The target is a beta/gamma crystallin from Betaproteobacteria. Its binding site spans several strands and their neighbouring loops, mixing charged side chains with a nonpolar patch.

Target sequence: MKPHRSALLLLFVLPLEVFANGWEFDYRPAQAGFATYGNSLGDPVAASKQDTKIAFEIRGQAAREMFEAMGPDRQDSCSKASDVRFRFRDDEKIVCTRGQGGKYACYFGFDLKTGKSIGGSIC

Starting design, a 90-residue minibinder: MSEREELKALMRRLLEELIAEEGDRISSSAADEVLRRLIAEAPSPLEREAAERLHHLVRQHFHIMAGGSDDDVIVTAENPRGYLDKALRQ

The predicted pose of the binder on its target:
Amino acid sequence: MKPHRSALLLLFVLPLEVFANGWEFDYRPAQAGFATYGNSLGDPVAASKQDTKIAFEIRGQAAREMFEAMGPDRQDSCSKASDVRFRFRDDEKIVCTRGQGGKYACYFGFDLKTGKSIGGSIC
Amino acid sequence: MSEREELKALMRRLLEELIAEEGDRISSSAADEVLRRLIAEAPSPLEREAAERLHHLVRQHFHIMAGGSDDDVIVTAENPRGYLDKALRQ
Repeated sequence: MKPHRSALLLLFVLPLEVFANGWEFDYRPAQAGFATYGNSLGDPVAASKQDTKIAFEIRGQAAREMFEAMGPDRQDSCSKASDVRFRFRDDEKIVCTRGQGGKYACYFGFDLKTGKSIGGSIC
Repeated sequence: MSEREELKALMRRLLEELIAEEGDRISSSAADEVLRRLIAEAPSPLEREAAERLHHLVRQHFHIMAGGSDDDVIVTAENPRGYLDKALRQ
């Protein structure tokens, strides 16, 4: 006495092959410095309710991706140096550099009362 | 003239002194050395403040010209007065 079982083979579909290009939208950590201020970058005062601006310096991978998107290279209007390349957008309110050793930085900023882009560096 | 306008005028004169001493092709370290001396030797509190503000602006400019680093870099100043004028605008 043993029951006969019909062996119903469940064909397991092997794991899906992923055909995506591997890209996803993610917020990634960034190397950044910032300052909030009033008046101007050249003559800064403490921020107030009536006048609050922010400047950012972004480094690393984020700066590299920005630089690569902002071609072509341009010369800085104030100075030259060996082994630094500049790229600009928005009337020099967005500035990115590639320096020695392939190090990247980008500068930008905003007037927080108006939401306008105002730059994050001088020249 | 106001103290603020005197400060700006002093900053311009000190920039001309830096250029006169070092020329238009200057390293980060040379500029730093001159500006630290100008701060230490300032004949008045207002001139010391002007030298300190100029030092900060010049260091910031060199930082950018070094690609966002503090590495020593040689800069050819194409328009140093324009840089300062842009910095001193409102």

The binder meets the site mainly through its third and fourth helices and the loop between them. At the start, its Ile64 rests against the target's Phe86, Tyr107 and Ser121, and its Lys86 pairs with the target's Glu92. All structures and outcomes here are computed rather than measured, with each predicted complex judged at its interface.

## Candidate 1: L57Q

By the model's reckoning, the L57Q variant is a weaker binder than the running best, here the starting design. Leu57, in the binder's third helix, lies against the target's Gly42 and Ile122. Glutamine keeps those contacts and adds a hydrogen bond to the Gly42 backbone, but the binder's Ile64 loses touch with the target's Phe86. The new bond probably does not repay placing a polar amide beside Ile122.

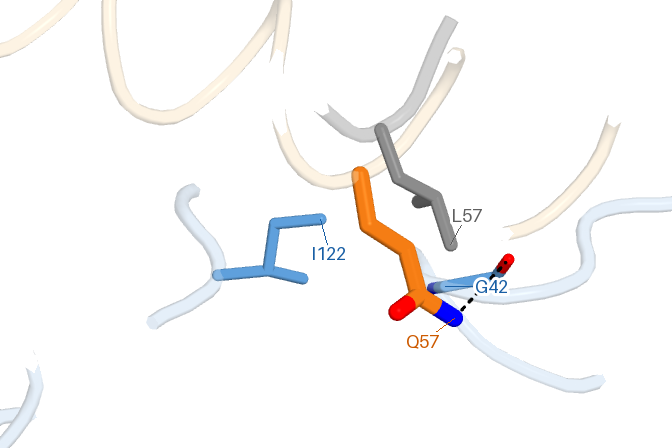
L57Q beside the target's Gly42 and Ile122, with the old side chain gray, the new one orange and target residues blue. The close-ups each come from a single predicted structure, whose polar contacts are dashed; the text goes by what most predictions agree on, which may be fewer bonds.

## Candidate 2: H63R

Predicted binding of the target improves after H63R. His63, also in the third helix, hydrogen-bonds to the target's Glu57. Arginine lies against that glutamate and forms a salt bridge, which plausibly outweighs repulsion from the target's nearby Arg59. Elsewhere, Ile64 and Met65 trade some packing for backbone hydrogen bonds to the target's Thr97 and Gln100, and the binder's Asp71 pairs with the target's Lys103. H63R is carried forward.

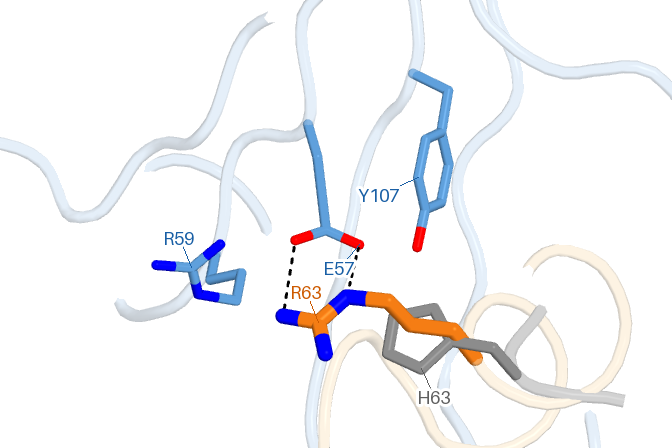
H63R with the target's Glu57, Arg59 and Tyr107.

## Candidate 3: G67L

Carrying G67L, the binder is expected to attach less firmly. Gly67, in the loop after the third helix, only grazes the target's Thr97, Gly99 and Lys103 to Ala105. Leucine presses against Thr97 to Gly99 and Lys103, but the binder's backbone bonds to Thr97 and Gln100 disappear. The added bulk may hold the binder away from these strands.

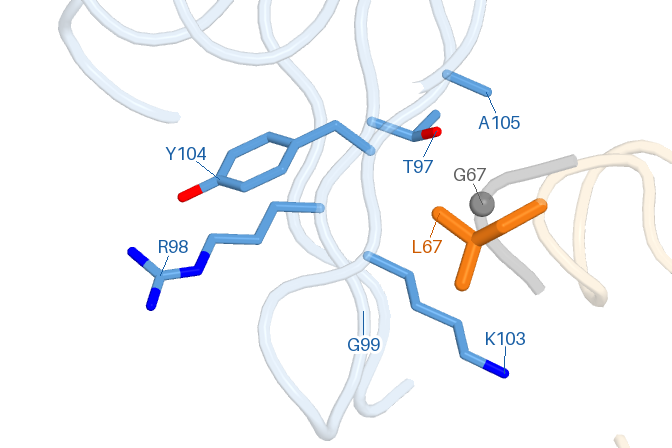
G67L with the target's Thr97, Arg98, Gly99 and Lys103.

## Candidate 4: G67P

The model rates the G67P variant a weaker binder than the running best. Proline turns glycine's light contacts with the same target strands into closer packing, and the binder sits differently. Despite some new contacts, it loses its bonds to the target's Ser79, Gln100 and Lys103 made through His61, Met65 and Asp71. Both replacements suggest that this spot suits glycine's small size and flexibility.

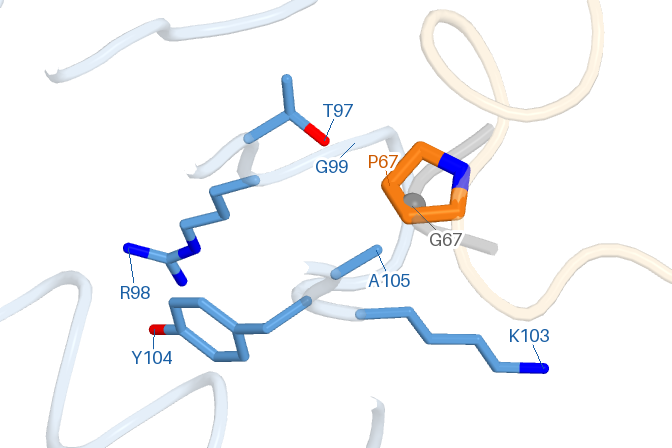
G67P with the target's Thr97, Gly99, Lys103, Tyr104 and Ala105.

## Candidate 5: R63V

Modelled binding deteriorates after R63V. Valine rests against the target's Tyr107 but gives up the salt bridge to Glu57. The binder gains a few contacts elsewhere while losing hydrogen bonds to the target's Ser79, Thr97 and Gln100. A short nonpolar side chain seems a poor exchange for a partner to the glutamate.

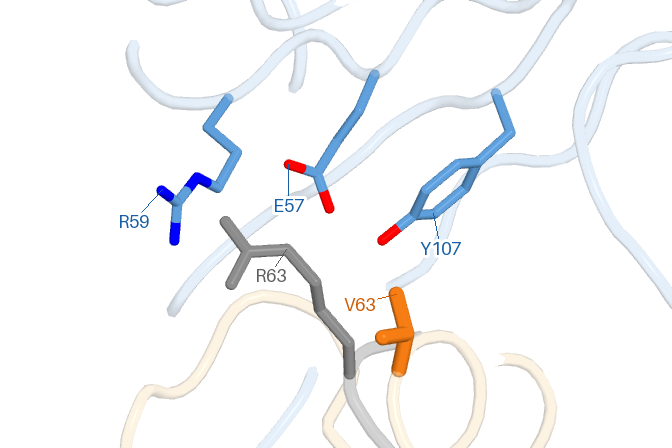
R63V with the target's Glu57, Arg59 and Tyr107.

## Candidate 6: R63N

With R63N, the binder is predicted to attach about as firmly as the running best. Asparagine replaces the salt bridge with hydrogen bonds to the target's Glu57 and Arg59, and the binder settles into a different position. A neutral amide can both donate and accept hydrogen bonds without repelling Arg59, which may offset the lost charge pair. Arg63 stays.

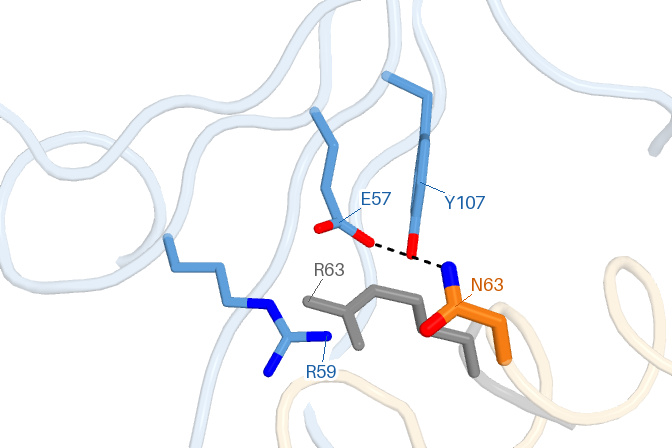
R63N with the target's Glu57, Arg59 and Tyr107.

## Candidate 7: L88E

By the model's reckoning, L88E makes a weaker binder than the running best. Leu88, in the fourth helix, only brushes the target's Gly42. With glutamate there, the residue's backbone hydrogen-bonds to the target's Ser40. The contacts do not explain the decline, although the new charge finds no partner on the target.

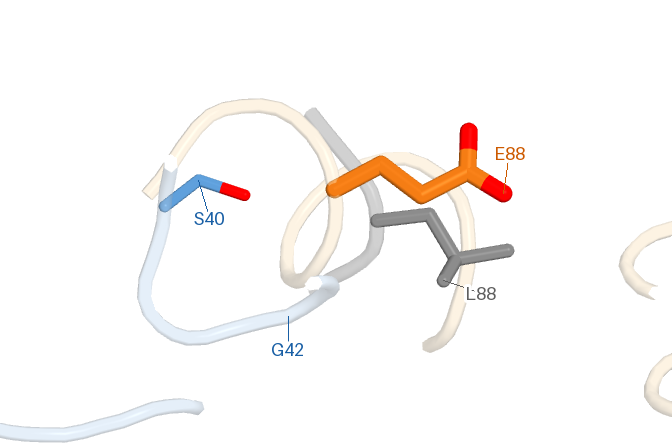
L88E with the target's Ser40 and Gly42.

## Candidate 8: R63K

Computed binding worsens after R63K. Lysine keeps the salt bridge to the target's Glu57 and the unfavourable closeness to Arg59, but lacks arginine's packing against the glutamate. Positive charge alone appears insufficient, and arginine's broad, flat guanidinium group may engage Glu57 more fully.

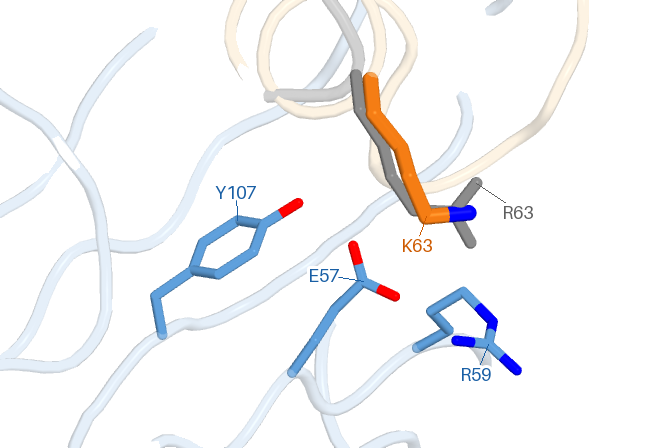
R63K with the target's Glu57, Arg59 and Tyr107.

## Candidate 9: R63L

Carrying R63L, the binder is expected to hold the target less firmly. Leucine abandons the target's Glu57 and only skims Tyr107. As with valine, relief from the repulsion of Arg59 apparently cannot make up for losing the polar interaction.

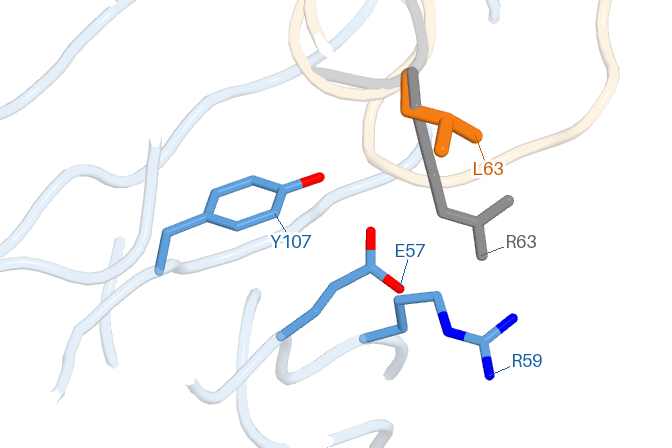
R63L with the target's Glu57, Arg59 and Tyr107.

## Candidate 10: R4H

The model finds the R4H variant about as good a binder as the running best. Arg4, in the first helix, forms a salt bridge with the target's Asp43, which histidine hardly reaches. The bridge may be dispensable because the binder's Arg53 also pairs with Asp43. The change is not kept.

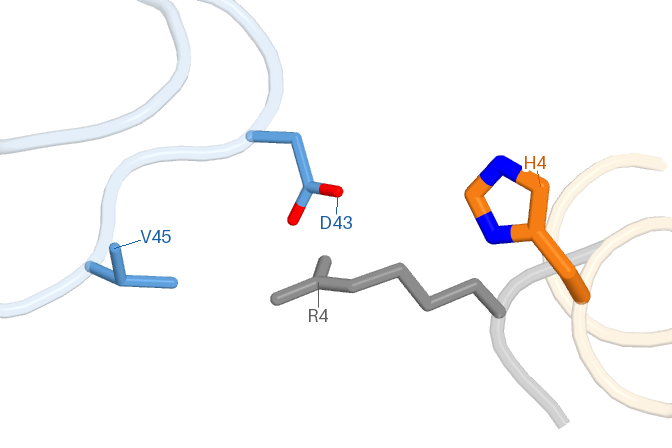
R4H with the target's Asp43 and Val45.

## Candidate 11: H61F

Predicted binding improves after H61F. His61, in the third helix, hydrogen-bonds to the target's Ser79, whereas phenylalanine makes only light contact with Cys78. Some contacts with the target's Gln100 go, but Ile64 regains the target's Phe86, and the binder's Asn79 bonds to the backbone of the target's Cys78 and Lys80. The benefit may come from this rearrangement more than from the ring's own contact. H61F joins H63R in the running best.

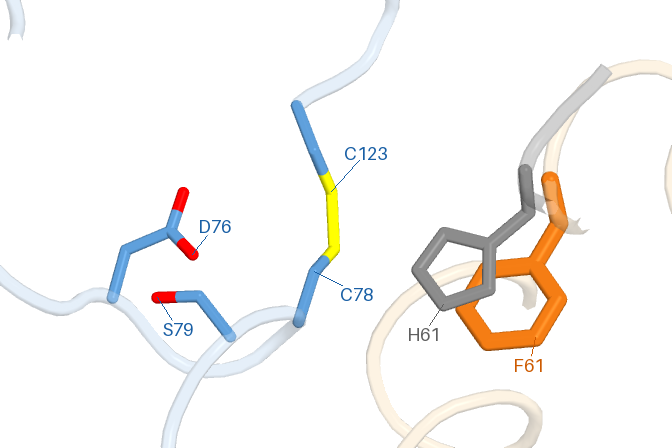
H61F with the target's Asp76, Cys78, Ser79 and Cys123.

## Candidate 12: L57V

With L57V, the binder is predicted to attach far less firmly. Leucine sits against the target's Gly42, while the shorter valine scarcely meets it. Valine's branching near the backbone also suits helices less well. Taken with the glutamine result, this suggests that the position needs both reach and nonpolar character.

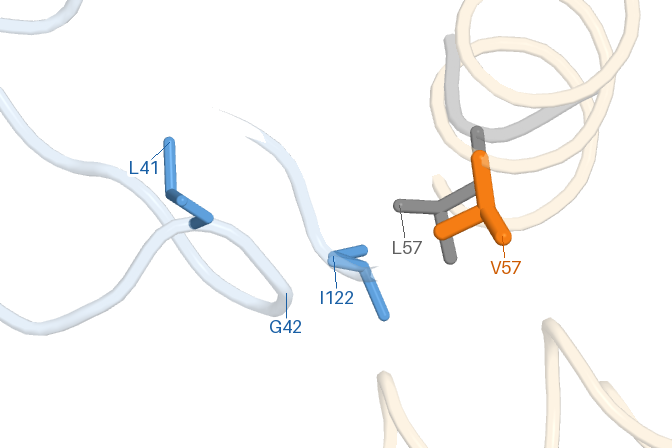
L57V with the target's Leu41, Gly42 and Ile122.

## Candidate 13: Q90R

By the model's reckoning, the Q90R variant binds about as well as the running best. Gln90, the binder's last residue, hydrogen-bonds to the backbone of the target's Leu41 and Gly42. Arginine makes no lasting contact, so these bonds from a probably mobile chain end seem to count for little. Gln90 stays.

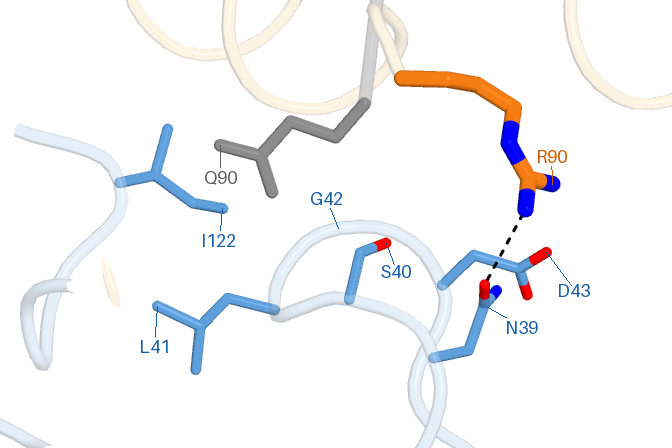
Q90R with the target's loop from Asn39 to Asp43, and Ile122.

## Candidate 14: G68E

Modelled binding deteriorates sharply after G68E. Gly68, in the binder's loop after the third helix, hydrogen-bonds through its backbone to the target's Arg59. Glutamate loses that bond and lies against Arg59 and Lys103 without forming a salt bridge to either. Nearby opposite charges apparently do not compensate for the lost backbone interaction.

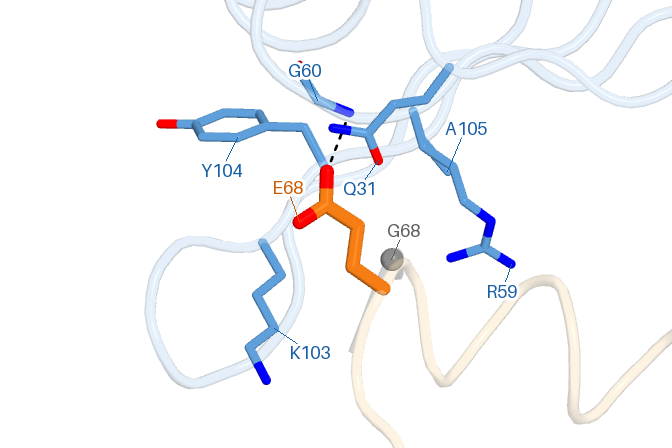
G68E with the target's Arg59, Lys103, Tyr104 and Ala105.

## Candidate 15: G68T

Carrying G68T, the binder is expected to attach much less firmly. Threonine likewise replaces the backbone bond with side-chain contact against the target's Arg59. Since a charged and a neutral residue fare alike, the loop probably needs a backbone shape, or a closeness of approach, that glycine allows.

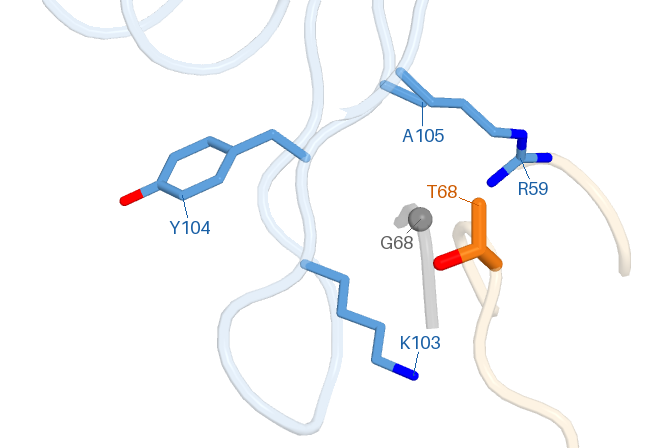
G68T with the target's Arg59, Lys103, Tyr104 and Ala105.

## Candidate 16: N79Q

The model puts the N79Q variant roughly level with the running best. Asn79, in the fourth helix, hydrogen-bonds to the backbone of the target's Cys78 and Lys80, while the longer glutamine only grazes that loop. The contacts do not show why this costs so little, but it casts doubt on those bonds as the source of the H61F gain. Asn79 stays.

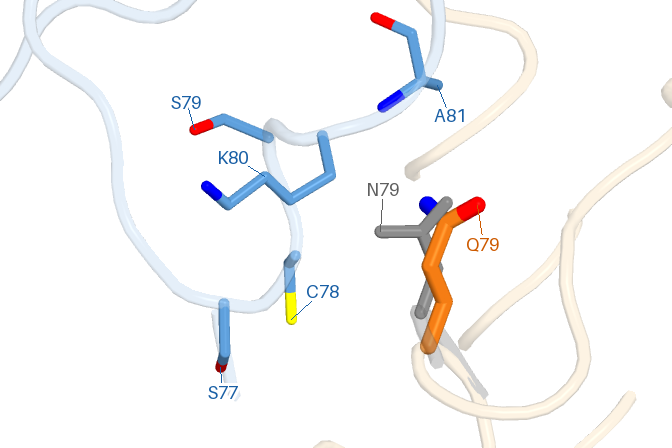
N79Q with the target's loop from Ser77 to Ala81.

## Candidate 17: Y83M

Computed binding improves after Y83M. Tyr83, in the fourth helix, lies against the target's Cys78, Ile122 and Cys123, and methionine keeps Cys78 and Ile122. Although the binder's Ala87 loses Ile122, Leu57 now meets it, Phe61 closes onto Cys78, and Ile64 reaches Cys123. A slimmer, flexible side chain may let its neighbours settle around this nonpolar patch. Y83M is kept.

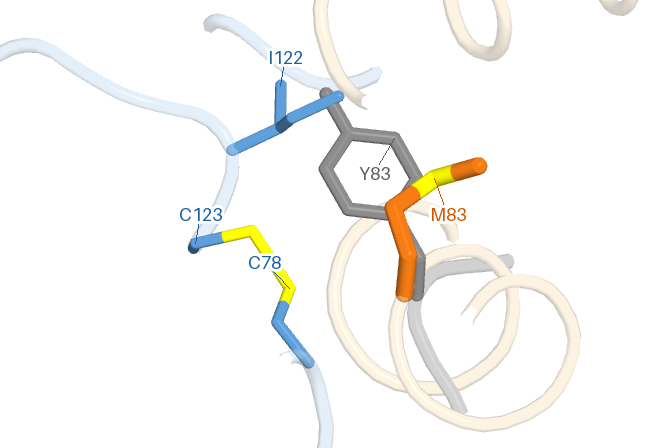
Y83M with the target's Cys78, Ile122 and Cys123.

## The resulting design

The best design overall carries H61F/H63R/Y83M. It is predicted to bind far better than the starting design, and its interface is modelled with confidence.

Final sequence: MSEREELKALMRRLLEELIAEEGDRISSSAADEVLRRLIAEAPSPLEREAAERLHHLVRQFFRIMAGGSDDDVIVTAENPRGMLDKALRQ

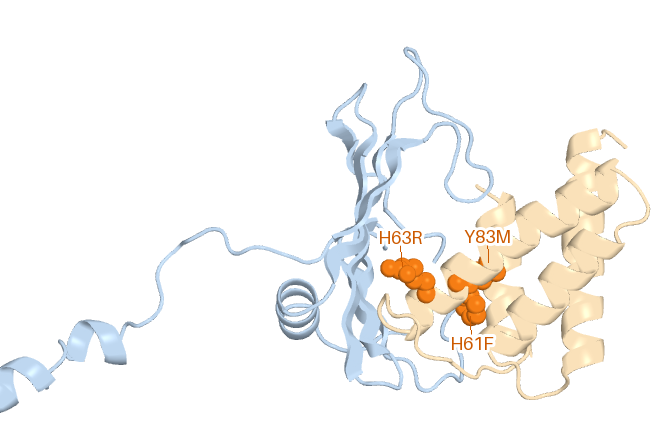
The whole final complex, with the target pale blue, the binder pale orange and the side chains that differ from the start shown as orange spheres.

## What this target wants from a binder

The predictions favor nonpolar side chains around the target's Gly42, Cys78, Ile122 and Cys123: leucine at binder position 57, phenylalanine at 61 and methionine at 83. The binder's Ile64 and Met65 extend this surface over the target's Phe86, though neither is varied here. At 57, avoid a shorter or polar replacement.

Opposite the target's Glu57, the predictions favor arginine at binder position 63, with asparagine a comparable alternative. Histidine, lysine, valine and leucine all do less well. Glycine is preferred at binder positions 67 and, especially, 68, where every replacement tried lowers predicted binding despite adding side-chain contact. Glutamate at 88 is also best avoided.

The final model retains salt bridges from the binder's Arg53 to the target's Asp43, from Asp71 to Lys103, and from Lys86 to Asp76 and Glu92, but their individual worth is untested. Polar contacts from binder positions 4, 79 and 90 can each be given up at little predicted cost, so the predictions favor protecting the nonpolar packing, the partner for Glu57 and the loop glycines first.